# Side-chain replacements in a minibinder for the molybdopterin synthase sulfur carrier subunit

Our target is the molybdopterin synthase sulfur carrier subunit from Agaricomycetes.

Target sequence: MSMSQIEVTVLYFAAASTAVGLTEERVALQPSFHLNALGDHLISLHPNCGLDKVLQSSQWSVDAEMVEDVDQVVLKGGEEIAIICPVSGG

Starting binder sequence: MSKRTKRFIKLIIWVAKYLFRILKEAIESENPEELMKQAAKVIRFLIKMLPKLEKELEKDIEEANQ

Predicted complex (target, then binder):
Amino acid sequence: MSMSQIEVTVLYFAAASTAVGLTEERVALQPSFHLNALGDHLISLHPNCGLDKVLQSSQWSVDAEMVEDVDQVVLKGGEEIAIICPVSGG
Amino acid sequence: MSKRTKRFIKLIIWVAKYLFRILKEAIESENPEELMKQAAKVIRFLIKMLPKLEKELEKDIEEANQ
């Protein structure tokens, strides 16, 4: 059990990309990883770059589908996770 | 139109604006290769978003016709 890992692809857009210095990253995760924990995991991989602030106001997508509740999403491996900054409009 | 659909449209508009910014930077850059790779990723992402939006719009139309 502990020897298996899944892998997802994280897409960094705009401020997220500027913060981490990457546009795309393959990230190894524990099996059945909950999306609600991915933010902290990415911050731990990229400390002191401002990603924590970017993620506070960002929205998530999984395979180009809007995520309504990060608590309800469990990653199986092979997903494409995008970090999308909110539109400044108000 | 549902809150979900409005939010999704706002996300698509944001992603499209981001694409235009990348393309403008690429036109002005001495080394546009990395910018064009990023633009291609954003375009592929937008292409994937469109059928998801179509499904949300279909749901909204069905609910309105009930």

Nothing here is measured: every structure and every effect on binding is a prediction.

## F45V/K52R

We begin on the binder's second helix. Phe45 lies against the target's Leu11, Phe13, Ala64, Ala82 and Ile84, while Lys52 forms a salt bridge with target Glu65. According to the prediction, the F45V/K52R mutant binds far worse than the starting design, our first reference. It cannot be placed reliably on the target. Valine may be too small for that hydrophobic patch, but we cannot separate the two replacements.

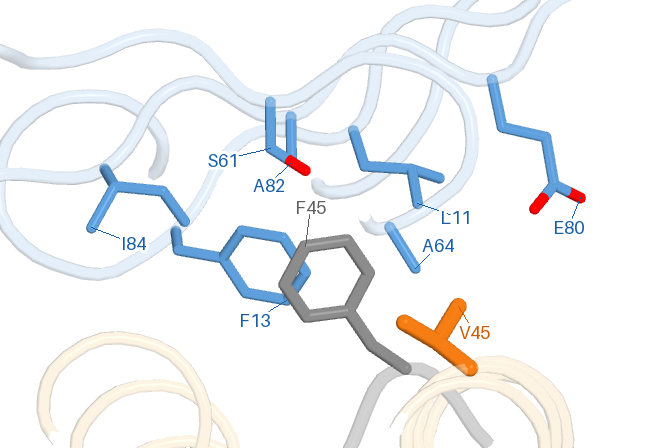
F45V near target Leu11, Phe13 and Ile84, with the old side chain gray, the new one orange and target residues blue. Dashes in these pictures mark polar contacts in a single prediction; some don't hold up in repeat predictions, and the text doesn't count them.

## R7K

On the first helix, Arg7 rests against target Met66. R7K is likely beneficial for binding, and this mutant becomes the reference. Lysine keeps both the positive charge and the Met66 contact. Elsewhere, binder Trp14 loses touch with target Val87, and binder Val42 with target Phe13, so the contacts do not explain the gain.

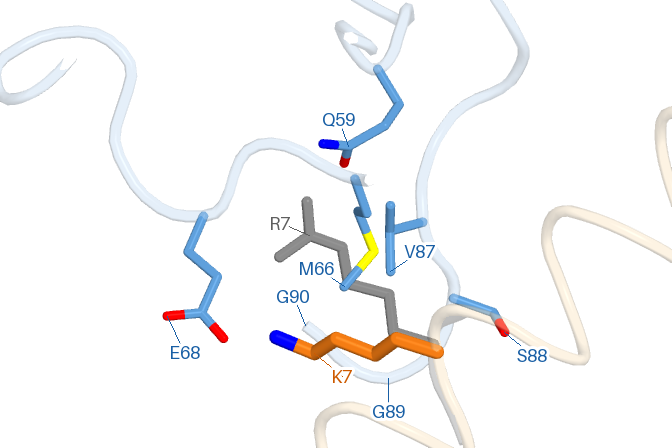
R7K beside target Gln59, Met66 and Glu68.

## F45H

In this reference, binder Phe45 covers the target's Leu11, Phe13, Ala64 and Ala82. F45H is expected to weaken binding greatly. We get no dependable pose, but a smaller, more polar ring is plausibly a poor match for these nonpolar side chains.

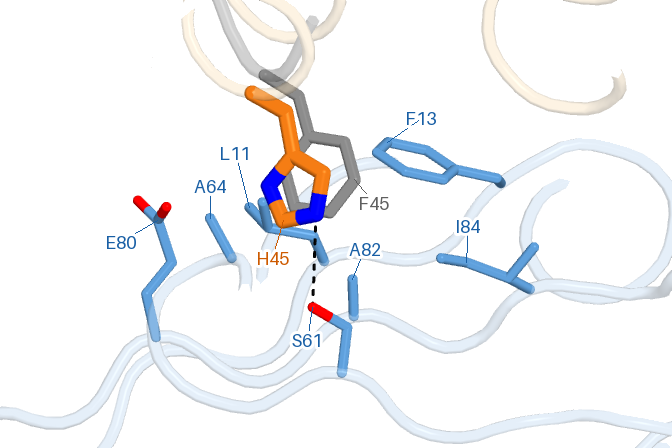
F45H among target Leu11, Phe13, Ala64 and Ala82.

## V15L

Val15, on the first helix, only grazes target Ile84. The prediction has the V15L mutant binding worse than the reference. Leucine reaches target Phe13, as does binder Val42, and binder Lys52 picks up target Ala64. Notice that added contacts need not help; perhaps the longer side chain crowds this spot.

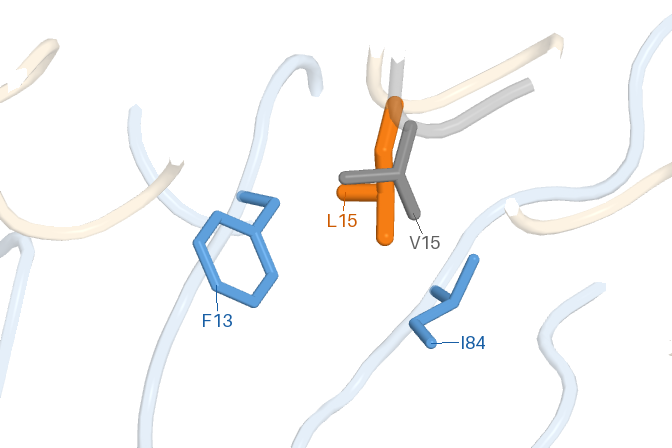
V15L with target Phe13 and Ile84.

## Y18A/K48W

Tyr18, on the first helix, touches target Phe13 and Ala14 and hydrogen-bonds to the Ala14 backbone. Lys48, on the second, makes a salt bridge with target Glu80. Y18A/K48W is likely very detrimental to binding, and no reliable pose emerges. Alanine cannot make a side-chain hydrogen bond and tryptophan cannot pair charges, so either loss could matter.

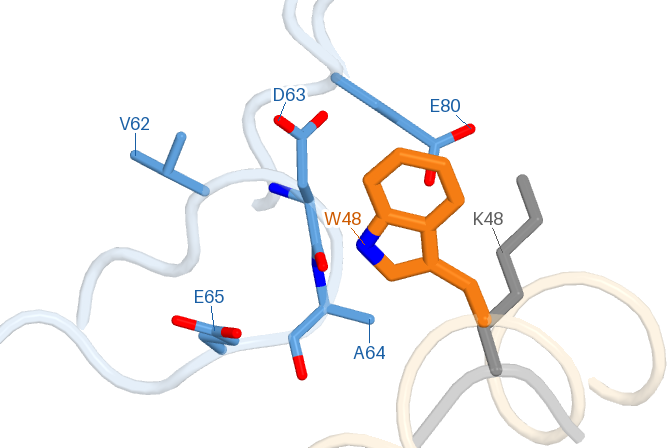
K48W, laid onto the earlier design's pose, near target Asp63, Ala64 and Glu80.

## K17D/Y18D

Now binder Tyr18, with its contacts to target Phe13 and Ala14, changes alongside Lys17, which has no steady partner. K17D/Y18D is expected to improve binding, and we carry both forward.

Asp17 touches target Val87, while Asp18 keeps the Ala14 contact and backbone hydrogen bond. Binder Trp14 trades target Phe13 and Ala14 for Gln59, binder Val42 regains target Phe13, and binder Lys52 meets target Ala64. A ring at position 18 seems dispensable, though neither replacement can take the credit alone.

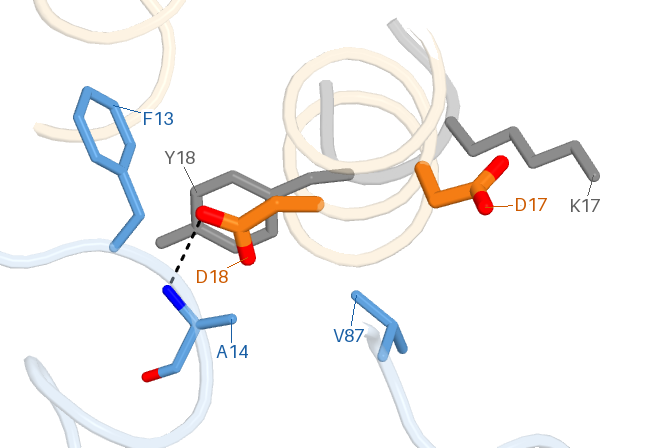
K17D/Y18D beside target Phe13, Ala14 and Val87.

## F45H with Asp17 and Asp18 in place

Binder Phe45 now touches the target's Leu11, Phe13, Ala64, Ala82 and Ile84. According to the prediction, the F45H mutant binds worse than our updated reference. Histidine retains only Phe13 and Ala64. The binder's own Leu11 gains target Ile84, but that apparently does not make up for poorer coverage of the patch.

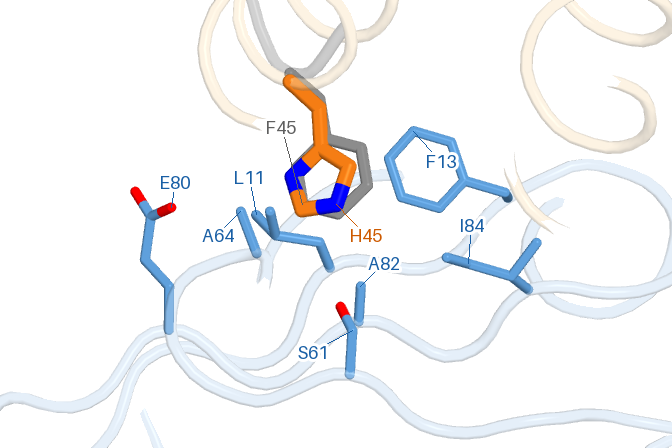
F45H facing target Phe13, Ala64, Ala82 and Ile84.

## F8Y/W14S

On the first helix, Phe8 leans on target Met66, and Trp14 spreads across target Gln59, Ile84, Cys85 and Pro86. Relative to the reference, F8Y/W14S is likely to harm binding severely.

Tyr8 keeps Met66 and hydrogen-bonds to its backbone and to target Glu65. Ser14 touches Pro86 and bonds to the target backbone at Cys85 and Val87. These bonds may not repay the loss of tryptophan's broad surface, although the tyrosine could also carry a cost.

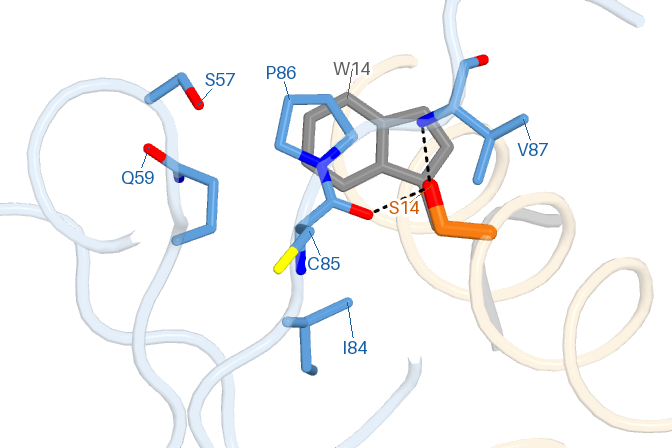
W14S near target Ile84, Cys85, Pro86 and Val87.

## K41R/F45H

On the second helix, Lys41 hydrogen-bonds to target Thr23 and pairs with target Glu24, while Phe45 covers the hydrophobic patch. K41R/F45H is expected to weaken binding sharply.

Arg41 preserves both interactions. His45 touches target Phe13 and Ala64 and hydrogen-bonds to target Ser61. Since F45H alone costs less against the same reference, arginine may add a penalty, though its contacts do not show why.

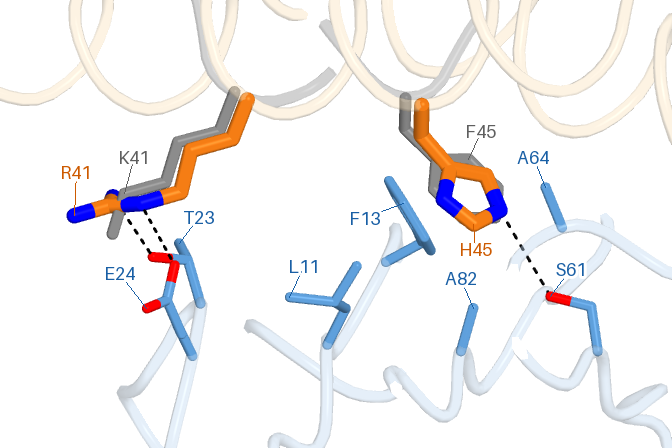
K41R/F45H with target Phe13, Thr23, Glu24 and Ser61.

## R4M/K52R

Arg4, early in the first helix, touches target Met66 and forms a salt bridge with Glu68. Binder Lys52 touches target Ala64 and pairs with Glu65. In the prediction, the R4M/K52R mutant binds far worse than the reference.

Met4 retains only Met66. Arg52 keeps lysine's contacts and adds hydrogen bonds to the target backbone at Asp63 and Ala64. The lost charge pair at position 4 is a natural suspect, but neither replacement is tested alone.

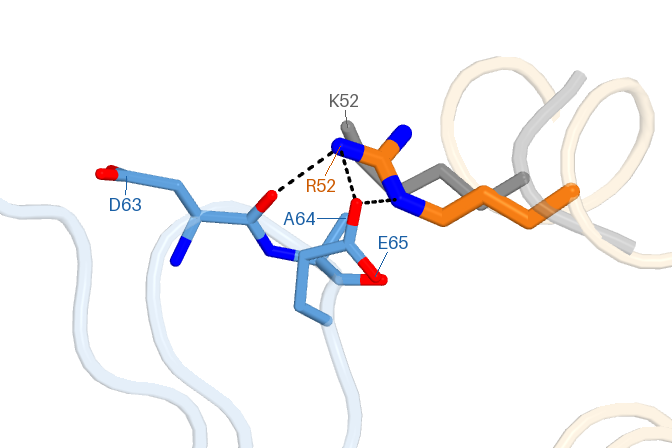
K52R beside target Asp63, Ala64 and Glu65.

## F45V

Here valine alone replaces binder Phe45 on the hydrophobic patch around target Phe13. F45V is likely detrimental to binding. Val45 reaches only Phe13, giving up the target's Leu11, Ala64, Ala82 and Ile84. Other binder residues gain contacts, but a short, branched side chain apparently cannot stand in for the ring, even though it is nonpolar.

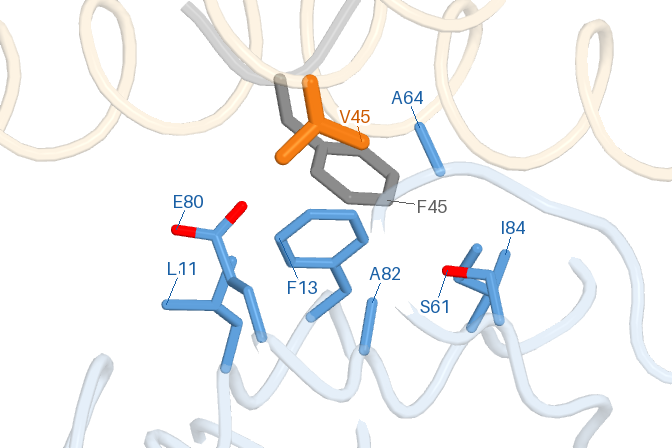
F45V facing target Leu11, Phe13, Ala82 and Ile84.

## F8Q/E56M

Binder Phe8 rests on target Met66, while Glu56, on the second helix, makes no lasting contact. F8Q/E56M is expected to improve binding, and this mutant becomes the reference.

Gln8 keeps the Met66 contact and hydrogen-bonds to the target backbone at Ala64 and Met66. Met56 lies against target Glu65 and Met66, and binder Arg4 gains a salt bridge to Glu65. An amide suits exposed loop backbone, and removing a negative charge near Glu65 may ease repulsion. Either or both could account for the gain.

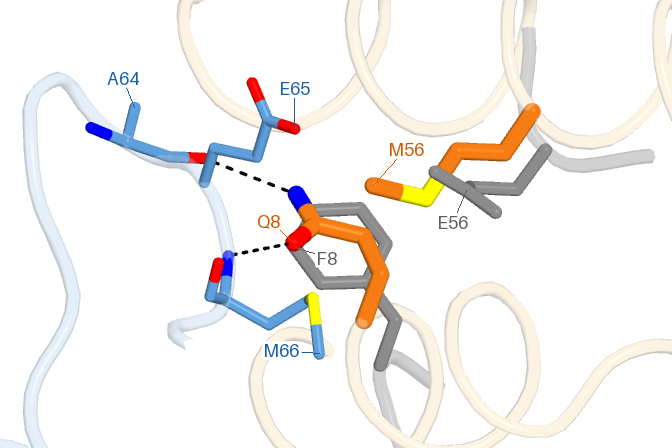
F8Q/E56M along target Ala64, Glu65 and Met66.

## W14F

We return to binder Trp14, which spans target Gln59, Ile84, Cys85 and Pro86. According to the prediction, the W14F mutant binds much worse than the reference. Phenylalanine holds only Ile84 and Pro86, and the losses spread: binder Asp17 leaves target Val87, Asp18 loses its bond to target Ala14, and Phe45 leaves target Ile84. Tryptophan may help seat the surrounding interface.

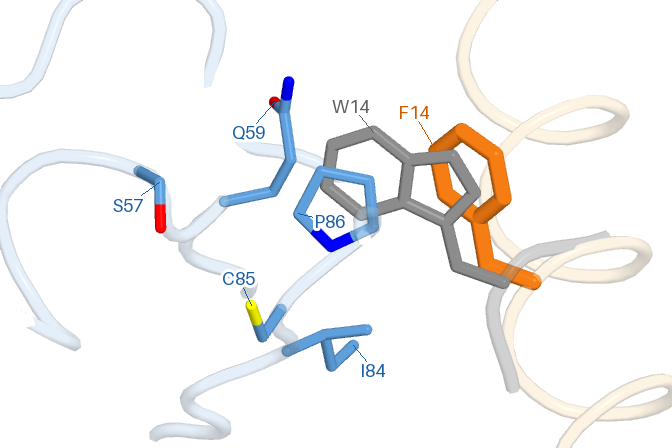
W14F among target Gln59, Ile84, Cys85 and Pro86.

## W14D/F45H

Now two binder rings change together: Trp14, against target Gln59 and Ile84 through Pro86, and Phe45, on the hydrophobic patch. W14D/F45H is likely unfavorable for binding.

Asp14 touches target Cys85 and Pro86, and His45 touches target Leu11, Phe13 and Ala64. Reduced packing is a plausible cause. Yet the predicted loss is milder than for W14F alone, which neither side-chain size nor these contacts explain.

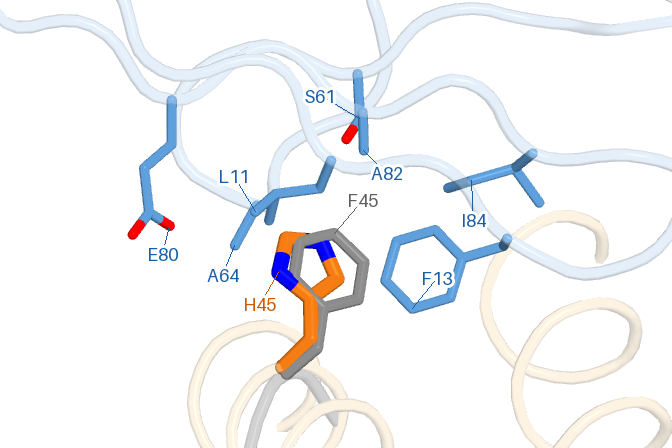
F45H near target Leu11, Phe13 and Ala64.

## D18W/M56V

Binder Asp18 hydrogen-bonds to the backbone of target Ala14, and Met56 lies on target Glu65 and Met66. D18W/M56V is expected to weaken binding greatly. Trp18 touches target Phe13, Ala14 and Val87 but lacks the hydrogen bond, and Val56 has no steady partner. The missing bond, the added bulk or valine's shorter reach could each contribute.

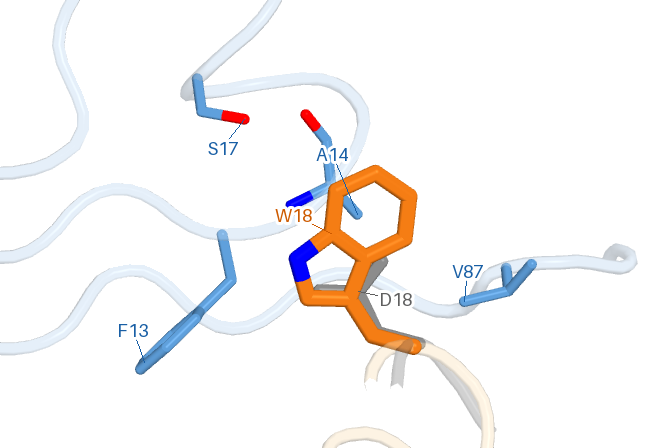
D18W beside target Phe13, Ala14 and Val87.

## Q8Y/M56N

Binder Gln8 bonds to the target backbone at Ala64 and Met66, while Met56 covers Glu65 and Met66 of the same loop. The prediction puts binding of the Q8Y/M56N mutant far below the reference. Tyr8 still touches Met66 but bonds only to Ala64, Asn56 makes no lasting contact, and binder Leu11 loses target Ile84. Together, the replacements probably loosen the hold on this loop.

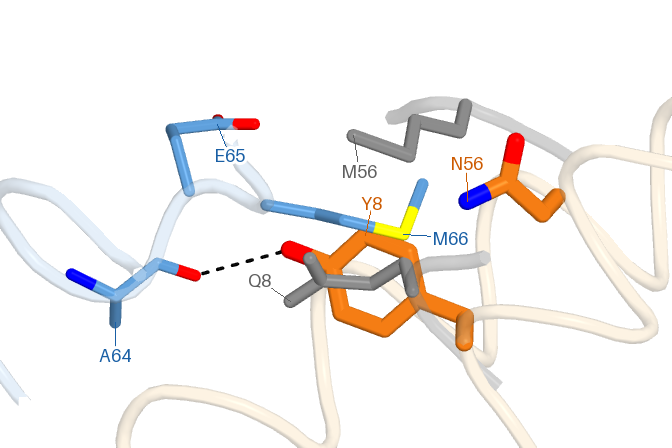
Q8Y/M56N along target Ala64, Glu65 and Met66.

## D18V/F45G

Binder Asp18 holds the backbone of target Ala14, and Phe45 covers the hydrophobic patch. D18V/F45G is likely highly detrimental to binding. There is no trustworthy pose to inspect, but valine's side chain cannot hydrogen-bond and glycine has none to pack, so both sites plausibly suffer.

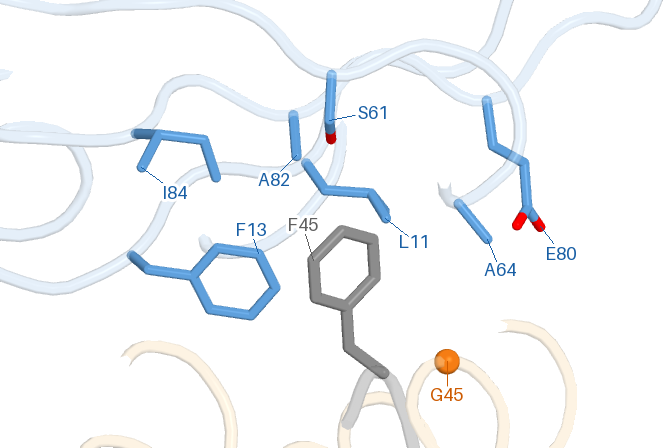
F45G near target Leu11, Phe13, Ala82 and Ile84.

## What this target wants from a binder

The best design carries R7K/F8Q/K17D/Y18D/E56M and is predicted to bind far better than the starting design, with a confidently modelled interface.

Final binder sequence: MSKRTKKQIKLIIWVADDLFRILKEAIESENPEELMKQAAKVIRFLIKMLPKLEKMLEKDIEEANQ

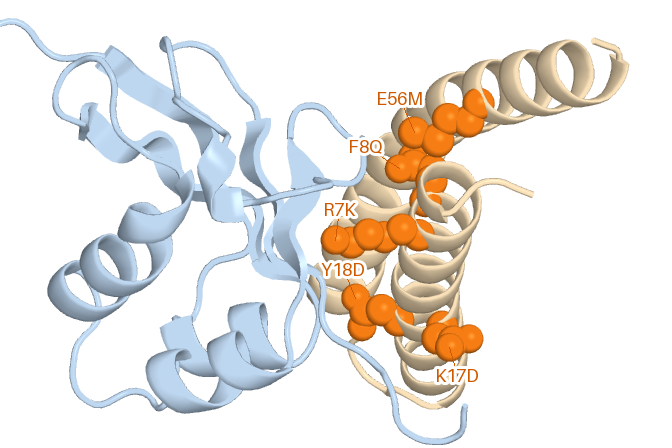
The final complex, with the target pale blue, the binder pale orange and side chains that differ from the start as orange spheres.

The predictions favor two aromatic anchors on the binder: Phe45 on the hydrophobic patch around target Phe13, and Trp14 across target Gln59 and Ile84 through Pro86. Beside them, binder Leu11 and Val15 touch target Ile84, with valine preferred to leucine at 15.

Along the target's loops, they favor Gln8 with Met56, combining backbone hydrogen bonds with a long nonpolar side chain around target Met66. They also favor Asp17 with Asp18, near target Val87 and Ala14. The evidence for each is as a pair. Lysine is preferred to arginine at 7, and the binder retains Arg4, Lys48 and Lys52 opposite target glutamates, with Lys41 at target Thr23.

What the predictions discourage is a smaller or more polar side chain at 45, or giving up tryptophan at 14. More tentatively, because these replacements come only in pairs, they disfavor tyrosine at 8, nonpolar residues at 18, shorter side chains at 56, and changes to the positive residues at 4, 41, 48 and 52.